Substitutions in a nanobody against a cyanobacterial TPR protein

The target is a TPR repeat-containing protein from Cyanophyceae, possibly a single domain of it.

Target sequence: MKYQTISEMENLIAAFNNCTLPRCKWHHVAHLTVALWYLSQYKEQEAISRLRQGIQQYNAAMGIKTTKDGGYHETMTLFWIQIVHHYLLAAVARNSLLEFANGLIQTYGDKNLPLKYYSRDLLMSWEARSNWIEPDLKPLDI

Starting nanobody, numbered sequentially like the target: QVQLVETGGGLVQPGGSLRLSCTASGFTGEINMGTWYRQAPGKQRELVAVIISDEDRTNYTDSVRGRFTISRDNTKNMVYLQMNSLKPEDTAVYYCNVNLIDSWGQGTQVTVSS

Structure prediction before any mutation:
Amino acid sequence: MKYQTISEMENLIAAFNNCTLPRCKWHHVAHLTVALWYLSQYKEQEAISRLRQGIQQYNAAMGIKTTKDGGYHETMTLFWIQIVHHYLLAAVARNSLLEFANGLIQTYGDKNLPLKYYSRDLLMSWEARSNWIEPDLKPLDI
Amino acid sequence: QVQLVETGGGLVQPGGSLRLSCTASGFTGEINMGTWYRQAPGKQRELVAVIISDEDRTNYTDSVRGRFTISRDNTKNMVYLQMNSLKPEDTAVYYCNVNLIDSWGQGTQVTVSS
Repeated sequence: MKYQTISEMENLIAAFNNCTLPRCKWHHVAHLTVALWYLSQYKEQEAISRLRQGIQQYNAAMGIKTTKDGGYHETMTLFWIQIVHHYLLAAVARNSLLEFANGLIQTYGDKNLPLKYYSRDLLMSWEARSNWIEPDLKPLDI
Repeated sequence: QVQLVETGGGLVQPGGSLRLSCTASGFTGEINMGTWYRQAPGKQRELVAVIISDEDRTNYTDSVRGRFTISRDNTKNMVYLQMNSLKPEDTAVYYCNVNLIDSWGQGTQVTVSS
């Protein structure tokens, strides 16, 4: 999947921020896109705070409750923020937000990447959903 | 309505130095990410340097590493590019960006000629 125009990205980001993005469009690529935008605008800790609040607000608007099996996931959220932040620092061959986003999608489009670092049991635990937990299979070397 | 203004370009001999400045007029947020690009005649615009405000971490394209230094001034909302040991290959129009906004200034011409 690949964005063709900056307007596509801007519309998606705005719809997420306004809590009007349909649930079916809130997929992994959309998560990466929104994270990239926040990390380009704010220092890491501020971006984390805004994303944490933004996702919880979006979920509330869509009627998505946080349970052991679904809803907001702190460890997954911070895992992907670290991946996107590392990507942003390393990407000297990109000339625009559009190019950064498409490169990010090409590199990190596999939503199952966390399973290389975490066991399924740990990721499905309430502790991992509620708090940042270090990987149990393989260290994240960022 | 953010307007990027690049200054500090000029004509300089090989081995010389220049300091470029970037002002983001009308920008209401904090500059988190600063970038410098350059475009030589007949070539595509290329990223030269990036700075991110988290501990002022930087990265550079290989051809300028060790010679160019990107920096920023939080109190003035400015981004800089110090260019030392300039070479004819550095001749280009230099453009800045902040926070990857979809806007471009006129750029500032840097000419390195013996």

All structures and binding effects here are computed predictions, not measurements.

1. What does S53V, in the binder's CDR2 loop, do to the starting design? The mutant ranks worse. Ser53 rests against target Lys43, whereas valine finds no lasting contact, and neighboring binder Asp54 loses its packing with target His85. A branched side chain may fit this part of the loop poorly. The starting design remains the parent sequence.

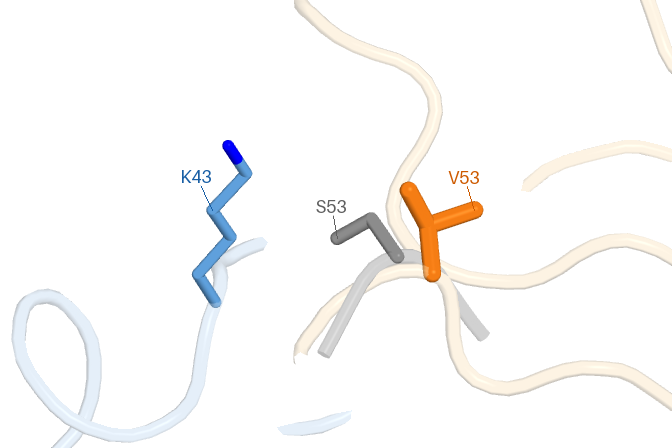
S53V beside target Lys43, with the old side chain in gray, the new one in orange and the target in blue. These views use one predicted model apiece and draw its polar contacts as dashes; the text goes by what most predictions agree on, which may be fewer bonds.

2. How does S53A fare together with N99D in CDR3? Predicted affinity falls sharply, and neither substitution is kept. Ala53 still meets target Lys43. Asp99 retains the hydrogen bond from its backbone to target Gln41 but loses target Ser40, while binder Asn59 parts from target Val92. A new charge at the interface may be costly, though the two effects cannot be separated.

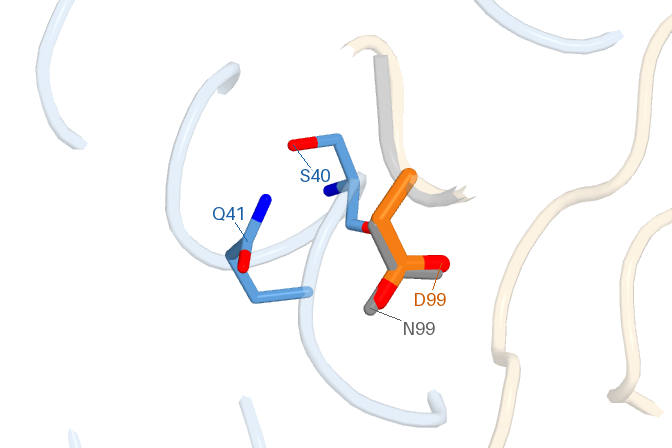
N99D with target Ser40 and Gln41.

3. What happens with N32L in CDR1? This mutant ranks far worse and is dropped. Binder Asn32 hydrogen-bonds to the target backbone at Leu39, Ser40, Tyr42 and Lys43, where a helix runs into a loop. Leucine is similar in size but has no polar group to make those bonds, which probably explains why the mutant cannot be placed reliably on the target.

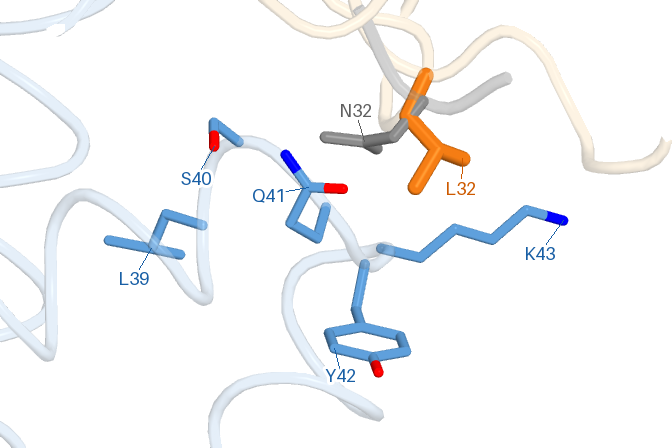
N32L with the target stretch from Leu39 to Lys43.

4. How does the binder respond to N99H? The substitution is expected to reduce affinity, so Asn99 stays. Histidine keeps the backbone bond to target Gln41 and adds one from its side chain, and binder Arg57 gains a salt bridge to target Glu44. However, binder residues 99 and 100 both lose target Ser40, and CDR2 gives up packing with target His85 and Val92. The ring may shift the binder at a cost that the new polar bonds cannot repay.

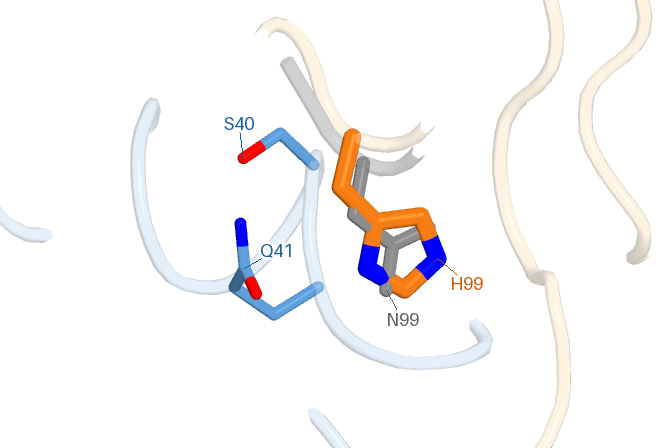
N99H beside target Ser40 and Gln41.

5. What is the effect of I52M in CDR2? Predicted affinity rises, and the mutant becomes the parent sequence. Ile52 only grazes target His85 and Leu89, while methionine settles against Leu89. Its longer, flexible side chain seems better able to reach this hydrophobic part of the helix. Binder Arg72 also no longer lies near target Lys43, which may ease repulsion.

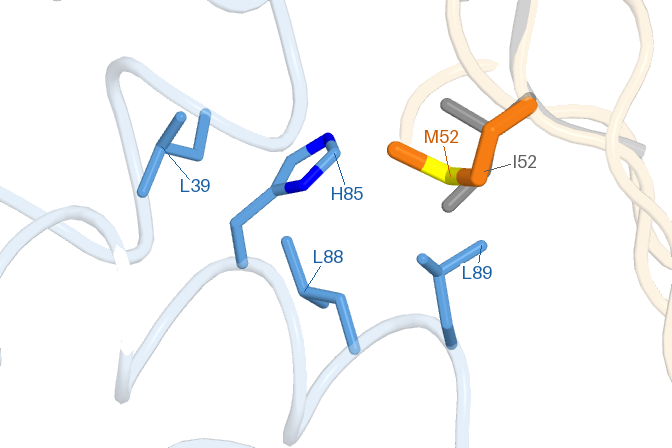
I52M among target Leu39, His85, Leu88 and Leu89.

6. Where does E30D, in CDR1, rank against the new parent sequence? It ranks about the same and is not adopted. Both glutamate and aspartate merely brush target Gln41, so shortening the side chain while keeping its charge appears to disturb little.

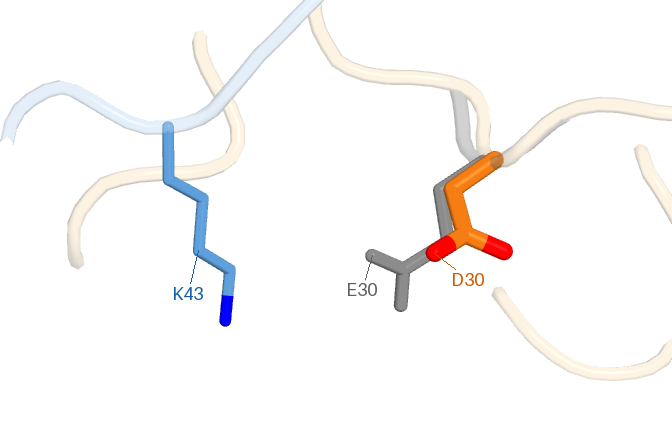
E30D near target Lys43.

7. What follows from S53I? The mutant ranks worse, and serine stays. Isoleucine keeps only a faint contact with target Lys43, and binder Asp54 loses both its hydrogen bond and its packing with target His85. Binder Asp102 is no longer near the like charge of target Glu10, but this evidently does not compensate. As with valine, branching close to the backbone may unsettle the loop.

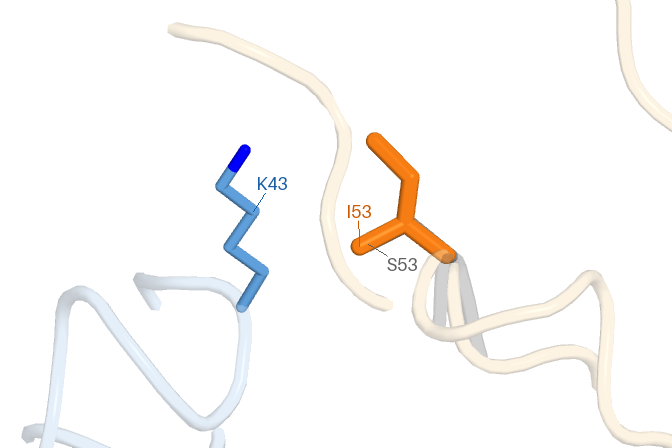
S53I beside target Lys43.

8. How do D54N and R57W perform together in CDR2? They are expected to reduce affinity, and both are discarded. Asp54 lies against target Lys43, Glu44 and His85, hydrogen-bonding to His85 and the Glu44 backbone, whereas Asn54 only skims His85. Trp57 contacts target Leu89 as arginine does, but binder Asn59 loses its bond to the Leu89 backbone. The lost polar contacts are a plausible cause, though either substitution could be responsible.

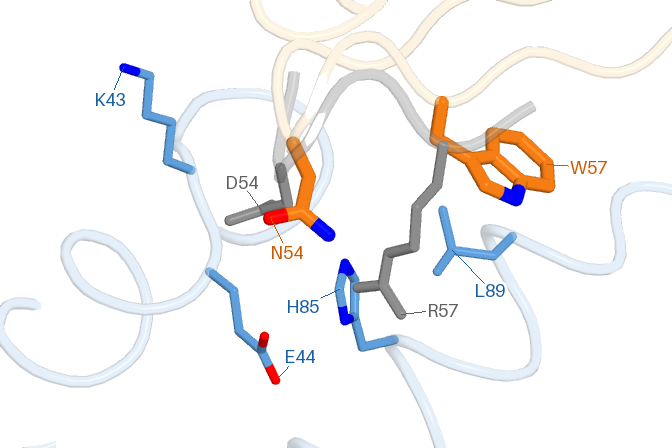
D54N and R57W with target Lys43, Glu44, His85 and Leu89.

9. What does an aromatic side chain do in N32Y? Predicted affinity falls steeply, and the parent sequence stands. The backbone hydrogen bonds made by binder Asn32 give way to a complex too uncertain to interpret. Tyrosine can hydrogen-bond, but its hydroxyl sits beyond a bulky ring, probably in the wrong place to replace an amide at the end of the target helix.

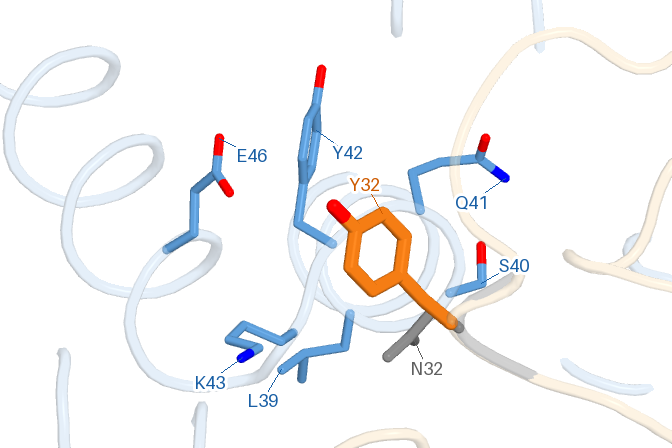
N32Y with target Leu39 through Lys43, and Glu46.

10. What comes of N59G in CDR2? It ranks worse and is set aside. In the parent sequence, Asn59 hydrogen-bonds to the backbone of target Leu89 and Ala90. Glycine has no side chain and makes only glancing contact with target Leu89 and Ala91. Binder Met33 and Val50 gain contacts with target Ser40 and Leu89, respectively, but these apparently do not replace the lost bonds.

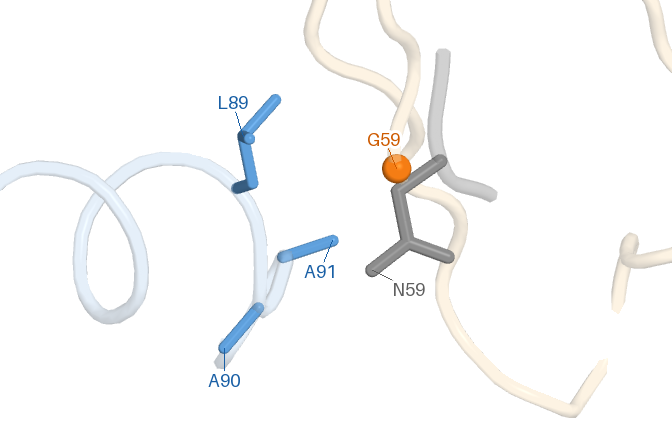
N59G beside target Leu89, Ala90 and Ala91.

11. How does the charge reversal D54K turn out? Predicted affinity falls, so aspartate is retained. Lysine replaces a like-charge pairing with a salt bridge to target Glu44. Binder Glu30 also gains a salt bridge to target Lys43, and binder Met52 reaches target His85 and Leu88. Yet position 54 loses its Lys43 contact and its hydrogen bonds to His85 and the Glu44 backbone, and binder Asn32 loses its bond to target Ser40. The fit of aspartate seems to matter more than complementary charge.

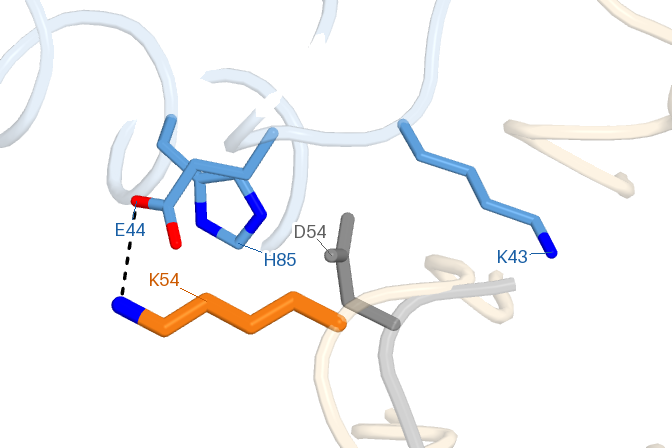
D54K with target Lys43, Glu44 and His85.

12. What about R57K, which exchanges one basic residue for another? The mutant ranks better and becomes the parent sequence. Lysine lies against target Leu89 just as arginine does, and binder Asn59 now packs there too. The slimmer side chain may leave Asn59 more room, although so small a contact change explains the gain only in part.

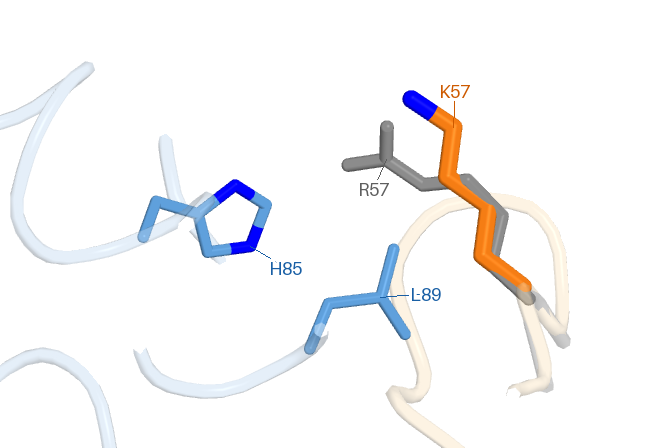
R57K near target His85 and Leu89.

13. How does E30D behave with Lys57 in place? Predicted affinity is essentially unchanged, and Glu30 stays. Again either acid has only a marginal contact with target Gln41, consistent with a position at the rim of the interface.

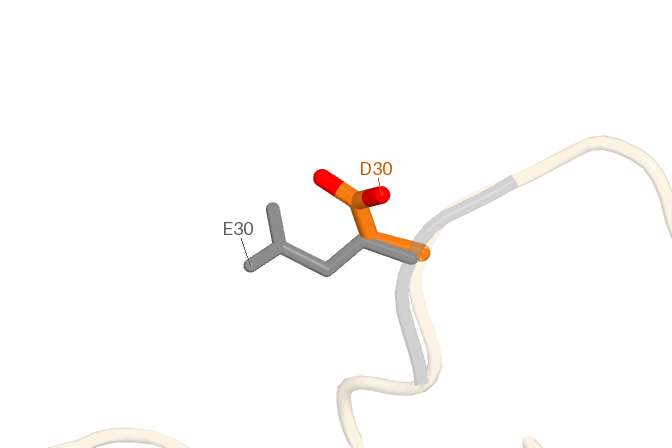
E30D, with no target residue near enough to be drawn.

14. What results from combining E30W with S53G? The pair ranks worse and is not carried forward. Trp30 gains a contact with target Lys43, while Gly53 loses the one serine makes. Binder Met52 picks up target His85, but binder Asn32 and Asp54 lose their bonds to the backbone of target Ser40 and Glu44, respectively. Extra bulk in CDR1, extra flexibility in CDR2, or both could be the cause.

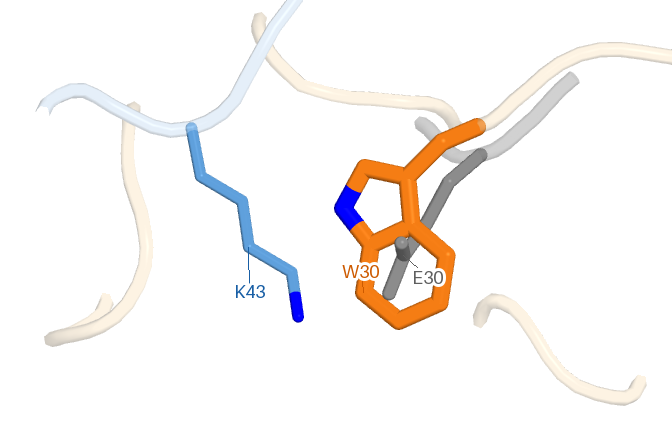
E30W beside target Lys43.

15. What do N32Q in CDR1 and V50L in CDR2 do together? They are expected to enhance affinity, and both are kept. Gln32 preserves the amide and its bonds to the backbone of target Leu39, Tyr42 and Lys43, though not Ser40. Leu50 contacts target Leu89 as valine does, while binder Asn59 stops packing there. Leucine may fill this hydrophobic site more fully, but the contacts do not clearly explain the gain, and neither substitution is tested alone.

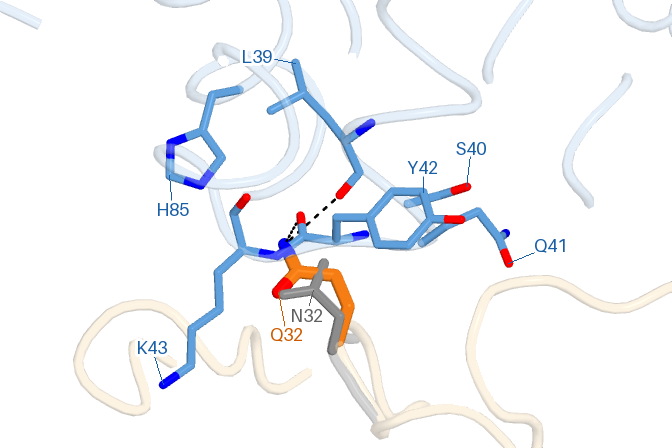
N32Q with target Leu39 through Lys43, and His85.

The best design overall carries N32Q, V50L, I52M and R57K. It ranks far better than the starting nanobody, and its interface is predicted with confidence.

Final sequence: QVQLVETGGGLVQPGGSLRLSCTASGFTGEIQMGTWYRQAPGKQRELVALIMSDEDKTNYTDSVRGRFTISRDNTKNMVYLQMNSLKPEDTAVYYCNVNLIDSWGQGTQVTVSS

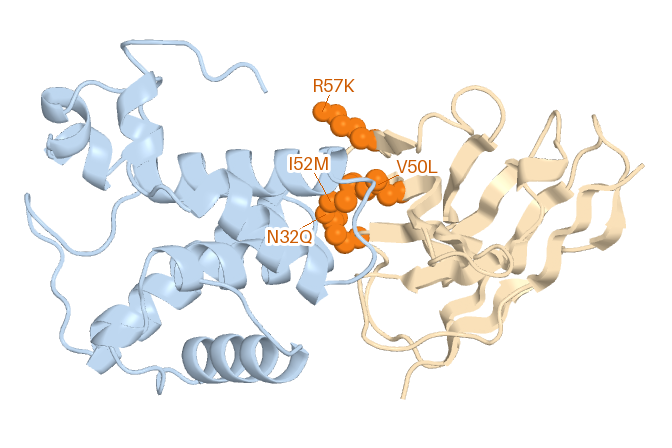
The final complex, with the target in pale blue, the binder in pale orange and the substituted side chains as orange spheres.

Against this target, the predictions favor an amide at binder position 32, either asparagine or glutamine, to bond with the target backbone between Leu39 and Lys43. They also favor binder Asp54, which bonds to target His85 and the Glu44 backbone, and binder Asn59, which bonds to the backbone of target Leu89. Serine is the preferred residue at binder position 53, against target Lys43, and asparagine at position 99, against target Gln41.

Around target Leu88 and Leu89, the predictions favor side chains with aliphatic reach: binder Met52 and Lys57, along with Leu50 as tested with Gln32. The remaining contacts come from positions never varied here. Binder Met33 and Leu100 cover a patch that includes target Leu88, Leu97 and Phe100, while binder framework residues Tyr37, Arg45 and Leu47 meet the target loop at Val92 and Asn95.

The predictions argue against leucine or tyrosine at binder position 32, valine or isoleucine at 53, lysine at 54, glycine at 59 and histidine at 99. A new salt bridge or hydrogen bond is not enough to raise predicted affinity here when established contacts are lost along with it.